# Mutations in a minibinder against a phage tail protein

The target is a phage tail protein.

Target sequence: MAVSLPNGVVFAIAKTKSVPVVMSALSNASDPVATVTGNTIVANDIVIVQSGWSTINDRVAKVGATSKLMGLDTSDTTVFPSGTGGGKLTKVSDWQQITQVLSSETSGGDQQFTTYSFLENDFETQIPTRKSPVVLTLSIADDDSLPGYIALKKASDAKETGVVRATLPNGATLYYHAYVSVNETPSMTKDQVMAIAVTISLIVRPTRYAKD

Starting binder sequence: SNMSSEEAARLFSELMKAYDGDIDGLIDKARSMLRSGELSPEDARKLIKSMQIFMMDDEVDEAYRFAASQ

Computed backbone of the complex, before any changes:
Amino acid sequence: MAVSLPNGVVFAIAKTKSVPVVMSALSNASDPVATVTGNTIVANDIVIVQSGWSTINDRVAKVGATSKLMGLDTSDTTVFPSGTGGGKLTKVSDWQQITQVLSSETSGGDQQFTTYSFLENDFETQIPTRKSPVVLTLSIADDDSLPGYIALKKASDAKETGVVRATLPNGATLYYHAYVSVNETPSMTKDQVMAIAVTISLIVRPTRYAKD
Amino acid sequence: SNMSSEEAARLFSELMKAYDGDIDGLIDKARSMLRSGELSPEDARKLIKSMQIFMMDDEVDEAYRFAASQ
Repeated sequence: MAVSLPNGVVFAIAKTKSVPVVMSALSNASDPVATVTGNTIVANDIVIVQSGWSTINDRVAKVGATSKLMGLDTSDTTVFPSGTGGGKLTKVSDWQQITQVLSSETSGGDQQFTTYSFLENDFETQIPTRKSPVVLTLSIADDDSLPGYIALKKASDAKETGVVRATLPNGATLYYHAYVSVNETPSMTKDQVMAIAVTISLIVRPTRYAKD
Repeated sequence: SNMSSEEAARLFSELMKAYDGDIDGLIDKARSMLRSGELSPEDARKLIKSMQIFMMDDEVDEAYRFAASQ
């Protein structure tokens, strides 16, 4: 039985990562074209992008027609030097819905700064750094027989990144490239089932796609 | 007014429900509330923080810039 979040969002986790496919080039464009061997990726595949361009490295993208990586914009050659965007694509698949989600909350995304002082003049200086990671925390029923629980636990035990999909009530989708951690210490409220916490720690920004 | 983080999360949940998860529509609504004064810049930042998990990076950055301009 599937239980939607209070706000109608459905979460799933990909159970499968492919062997990486060599991407010999990535164009400078909106929805850039990936050059890959044959038909190794097809439209609507979901891929983890590893690129020589650091600002899109580790992003997740939906593949469009002609091997386009939809939702990315690499057109600015001062940020994306031509000819250096190649790398690897890893397809994710085999989506397992996470059922009996009781609640969700988000944290992080705060601007961070590094503080230092010069000894000779005793002034303190702040330099802006990257934002703190965005973390999505799900509370799910403590039922280790559920396929969603099993998939999350497997991802947690693997200590590798996974891809989580959110489907919004209007059919739009988001993809999160993240570390998944399952806290197996259940908590209980007097009016609710035993619940466990699942932490989804994003390593990159999500991508959002309209309903197909 | 000054919303708590919990109140901002509740407002976000209500807007998500009212808009059937239309994130573009929610962003537009929040901008409208900022222009009218229904939402203060401080409260808008709390709302953005609740919404950010469903927003792309450029949307988050623009939302903070817009709130700061009000």

All structures and binding effects described here are computed, and none has been measured.

## Round 1: F54H

The F54H variant is predicted to engage the target far less strongly than the starting design, which remains the incumbent. F54 lies in a binder loop, with its ring against the target's V9, L168 and L174 and its backbone hydrogen-bonded to R208. Histidine keeps that bond and still reaches V9 and L168, but loses L174. A smaller, more polar ring is probably a poor match for this hydrophobic patch.

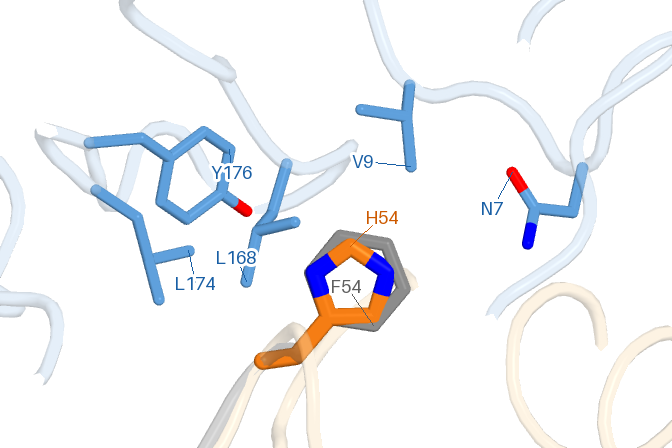
F54H near target residues V9, L168 and L174, with the old side chain in gray, the new one in orange and the target's residues in blue. Throughout, dashed lines are the polar contacts of just the one model drawn; the description keeps to bonds found in a majority of the models.

## Round 2: S50L

For predicted binding, S50L is strongly detrimental, and it is discarded. S50, in the binder's third helix, has no consistent contact with the target, and the leucine variant cannot be placed reliably in the complex. Leucine may be too bulky here, but the contacts offer no evidence of the cause.

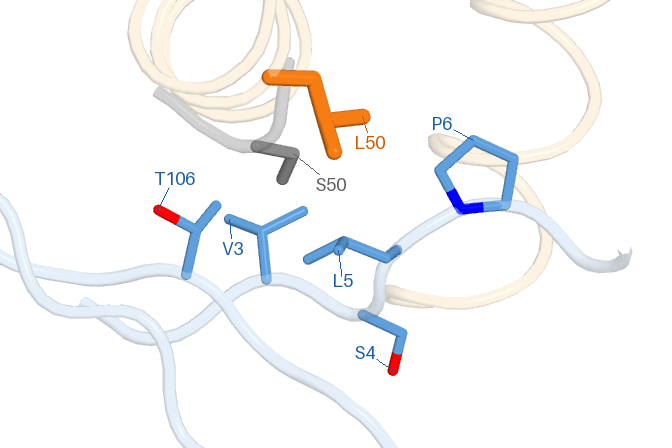
S50L with target residues V3, S4, L5, P6 and T106.

## Round 3: D20N

According to the prediction, the D20N variant binds better than the starting design, and it becomes the incumbent. Binder loop residue D20 forms a backbone-to-backbone hydrogen bond with the target's N170. Asparagine preserves it and adds contact with P169. A neutral amide is easier to shield from water than a carboxylate, which may let it settle against the proline. The binder's Q52 also gains contact with target T106, but this happens with F54H too and is a less convincing explanation.

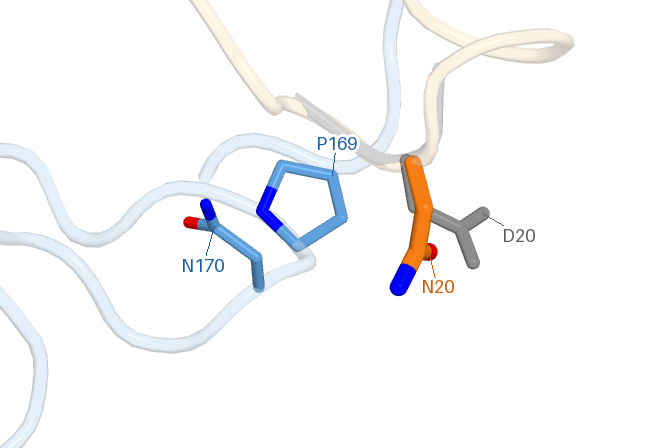
D20N beside target residues P169 and N170.

## Round 4: F54M

The F54M variant is expected to engage the target much less strongly than the incumbent and is dropped. In the incumbent, F54 rests against the target's V9 and L168 and bonds to R208 through its backbone. With methionine, no dependable binding arrangement emerges. Taken with F54H, this suggests that neither a flexible hydrophobic chain nor a polar ring is enough, and that the site prefers a rigid, nonpolar aromatic group.

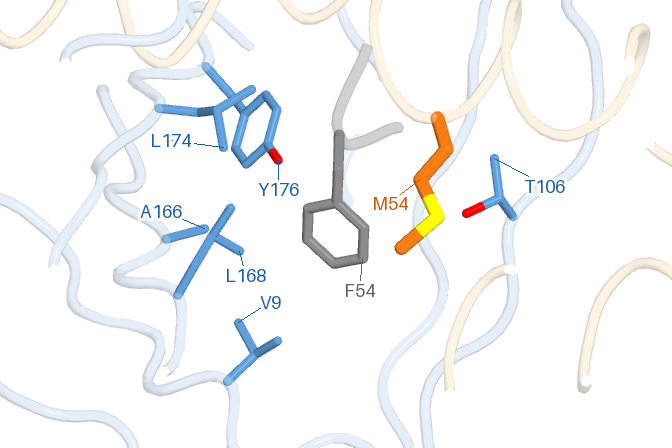
F54M, overlaid on the earlier design's pose, with target residues including V9, L168 and L174.

## Round 5: K49Q

For modelled binding, K49Q is roughly neutral, and the incumbent stands. K49, in the binder's third helix, forms a salt bridge with the target's D110, whereas glutamine only grazes that residue. The bridge seems to contribute little, as is common for charge pairs exposed to water. Contacts also shift elsewhere: the binder's M16 moves from target N7 to P6, Q52 exchanges T106 for G109, and I53 loses L136.

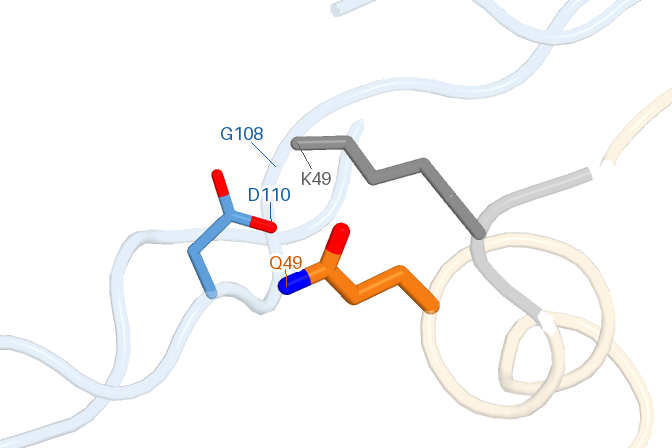
K49Q with target residues G108 and D110.

## Round 6: D22Q

The prediction has the D22Q variant binding worse than the incumbent, so D22 stays. At this binder loop position, aspartate and glutamine alike only brush the target's N170. The one loss is distant in sequence, between binder M56 and target T207. The local contacts do not explain the decline, although aspartate could help shape the loop leading into the second helix.

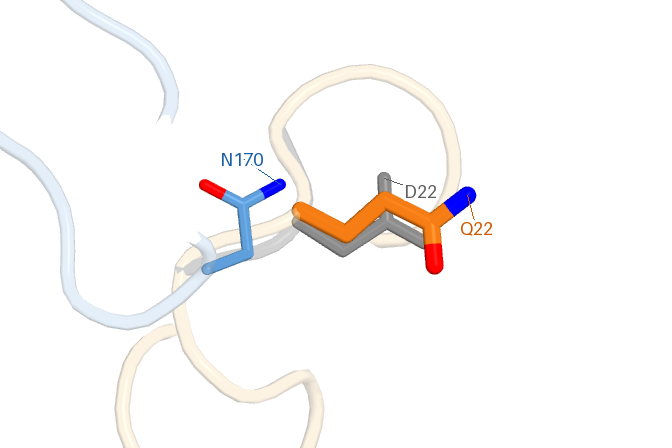
D22Q next to target residue N170.

## Round 7: I53H

The I53H variant engages the target far less strongly than the incumbent in the model and is rejected. I53, in the same binder loop as F54, nestles among the target's T106, L136, Y176 and L202, and its backbone hydrogen-bonds to Y176. Histidine retains that bond and the contacts with T106 and L136, and adds a hydrogen bond to T106. However, it gives up the packing against Y176 and L202. The new polar interaction apparently cannot repay the loss of hydrophobic fit in this pocket.

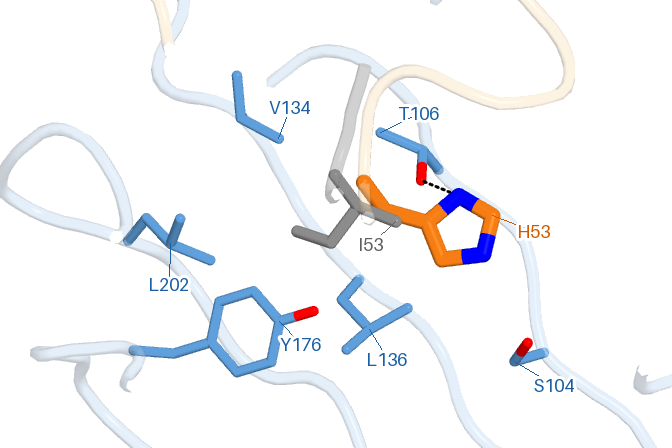
I53H among target residues including T106, L136, Y176 and L202.

## Round 8: G21A

G21A is approximately neutral for predicted binding and is not adopted. Binder loop residue G21 lies just within reach of the target's L168, P169 and N170. Alanine sits more firmly against them and forms a backbone hydrogen bond to N170. Meanwhile, the neighboring N20 loses P169 and changes how it bonds to N170. The methyl group seems to fit, but its gains may be offset next door.

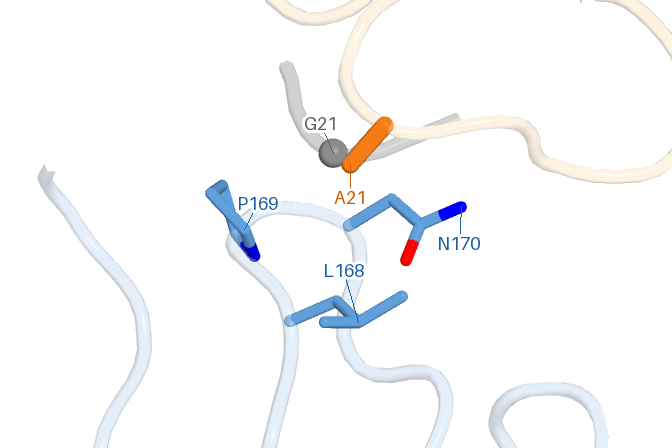
G21A facing target residues L168, P169 and N170.

## Round 9: D57E

According to the prediction, the D57E variant binds about as well as the incumbent, which is retained. D57, in the binder's fourth helix, lies against the target's R205, and glutamate does the same. The swap keeps a negative charge beside the arginine, and the extra methylene appears to make little difference. The binder's M16 again moves from target N7 to P6, and the Q52–T106 and I53–L136 contacts again lapse without evident cost.

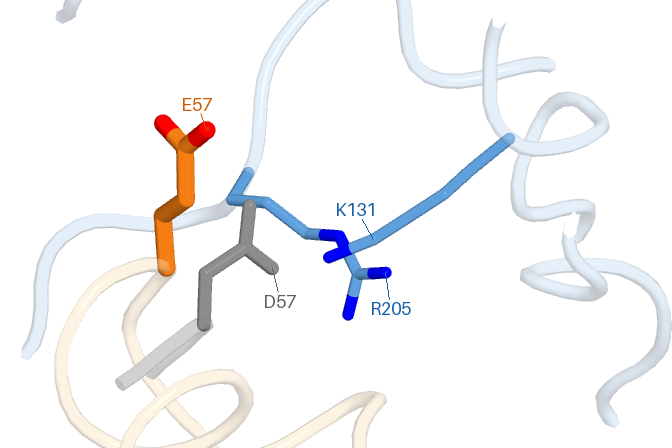
D57E with target residues K131 and R205.

## Round 10: D57K

The D57K variant is computed to engage the target far less strongly than the incumbent and is set aside. Its position on the target is too uncertain to assign contacts. The aspartate it replaces adjoins the target's R205 and, in the starting design, forms a salt bridge with K131. Since glutamate is tolerated, repulsion between the new lysine and these basic residues is a likelier cause than added length alone.

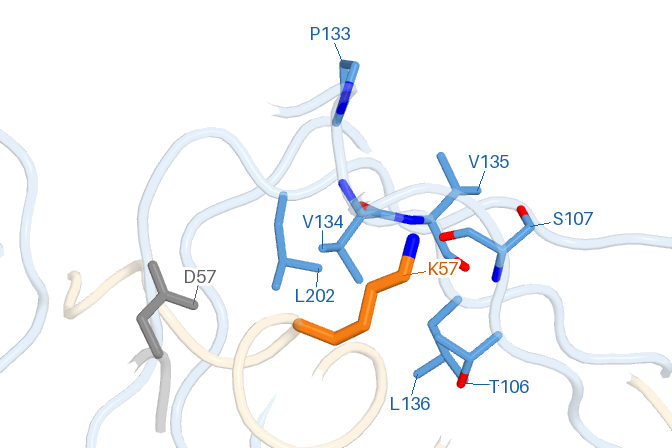
D57K, superimposed on the earlier design's pose, with target residues including P133, V134 and L202.

## Round 11: K49L

For expected binding, K49L is essentially neutral, and lysine stays. Leucine replaces the salt bridge to the target's D110 with simple side-chain contact. As with K49Q, the binder's S5 gains contact with target M1, and M16 shifts from N7 to P6. Because a polar and a hydrophobic replacement both fare much like lysine, the charge at binder position 49 appears dispensable.

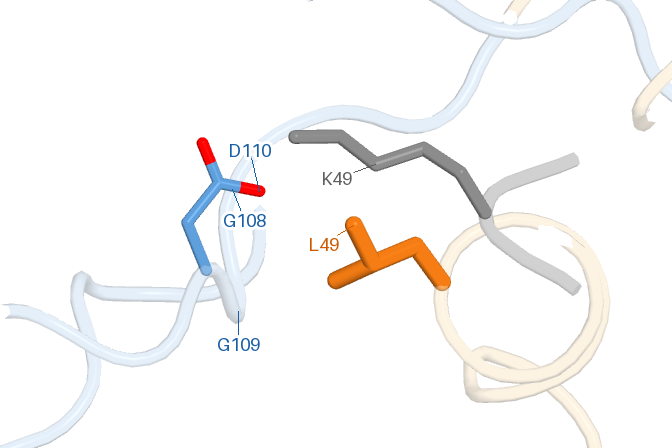
K49L with target residues G108, G109 and D110.

## Round 12: M56D

In the prediction, the M56D variant binds far worse than the incumbent, and it is not kept. Binder loop residue M56 lies along the target's T207 and R208. Aspartate loses both and makes only glancing contact with target R59, R205 and P206. Although an acid might seem suited to a region rich in arginine, it forms no salt bridge. The position probably needs the reach and nonpolar surface of methionine, which can lie against the hydrocarbon portions of threonine and arginine.

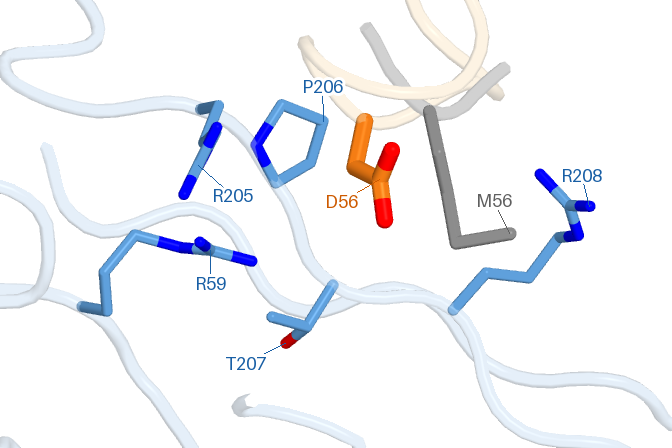
M56D near target residues R59, R205, P206, T207 and R208.

## Round 13: Q52L

The Q52L variant is modelled as engaging the target less strongly than the incumbent, so glutamine remains. Q52, in the binder's third helix, touches the target's T106 and hydrogen-bonds to the backbone of G108. Leucine contacts G109 instead and has no polar group to make that bond. The T106 contact also disappears in neutral variants, making the lost hydrogen bond the more plausible cause. The binder's F54 loses target V9 as well, which may contribute.

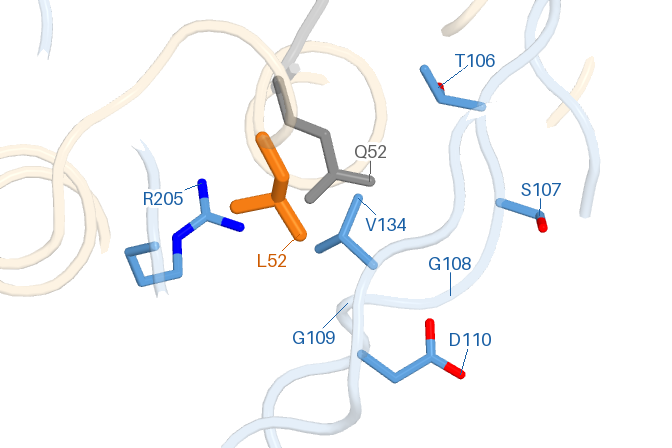
Q52L with target residues including T106, G108 and G109.

## Round 14: M16F

For predicted binding, M16F is beneficial, and this variant becomes the incumbent. M16, in the binder's first helix, contacts the target's N7. Phenylalanine instead spans P6, V9, L168 and P169, a nonpolar surface adjoining the site occupied by binder F54. A broad, rigid ring likely covers this surface better than methionine does. Methionine reaches P6 in several neutral variants, so the added reach to V9, L168 and P169 is the more probable source of the gain. The binder's I53 also trades target L136 for L5.

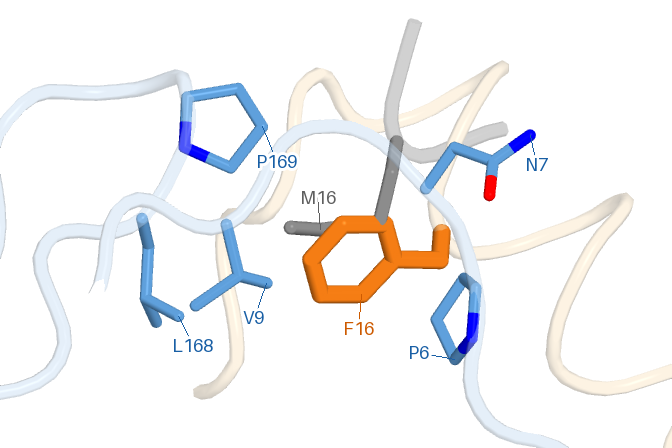
M16F with target residues P6, N7, V9, L168 and P169.

## Round 15: A9Y

According to the prediction, the A9Y variant binds worse than the incumbent, and it is discarded. A9, in the binder's first helix, only skims the target's V3 and S4. Tyrosine presses against V3, S4 and L5, but binder F16 loses target L168 and binder I53 loses target L202. The large ring may nudge the binder out of position, buying contact at the edge of the interface at the expense of its center.

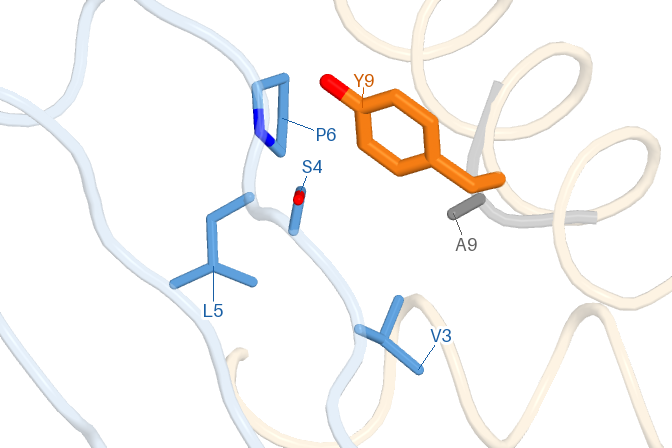
A9Y beside target residues V3, S4, L5 and P6.

## Final design

The best design carries D20N and M16F. It is predicted to bind far better than the starting design, with a confidently modelled interface.

Final binder sequence: SNMSSEEAARLFSELFKAYNGDIDGLIDKARSMLRSGELSPEDARKLIKSMQIFMMDDEVDEAYRFAASQ

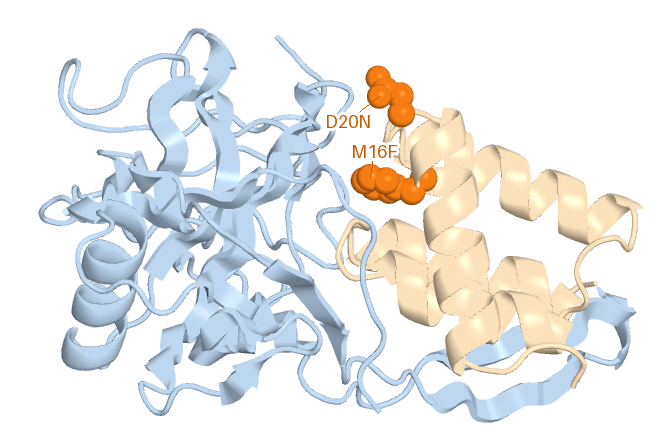
The final complex, with the target in pale blue, the binder in pale orange and the side chains that differ from the start as orange spheres.

## What the target wants from a binder

The predictions favor a hydrophobic center built from binder positions 16, 53 and 54. Phenylalanine at 16 and 54 covers the target patch formed by P6, V9, L168, P169 and L174, while isoleucine at 53 fits among L5, T106, Y176 and L202. Backbone hydrogen bonds from 53 and 54 to target Y176 and R208 accompany this packing, and methionine at 56 extends it along T207 and R208.

Around that center, the predictions favor a neutral amide at binder position 20 beside target P169 and N170, glutamine at 52 to bond with the G108 backbone, and either acid at 57 near K131 and R205. The binder's D24 and E59 pair with target R208, and D61 with K131, although their contributions are untested. Position 49 accepts lysine, glutamine or leucine, and position 21 accepts glycine or alanine.

The changes to avoid, on these predictions, are histidine at 53 or 54, methionine at 54, aspartate at 56, lysine at 57 and leucine at 50, each of which carries a large penalty. Leucine at 52, glutamine at 22 and tyrosine at 9 are also unfavorable. Added contacts appear to help only when they leave the hydrophobic center well packed.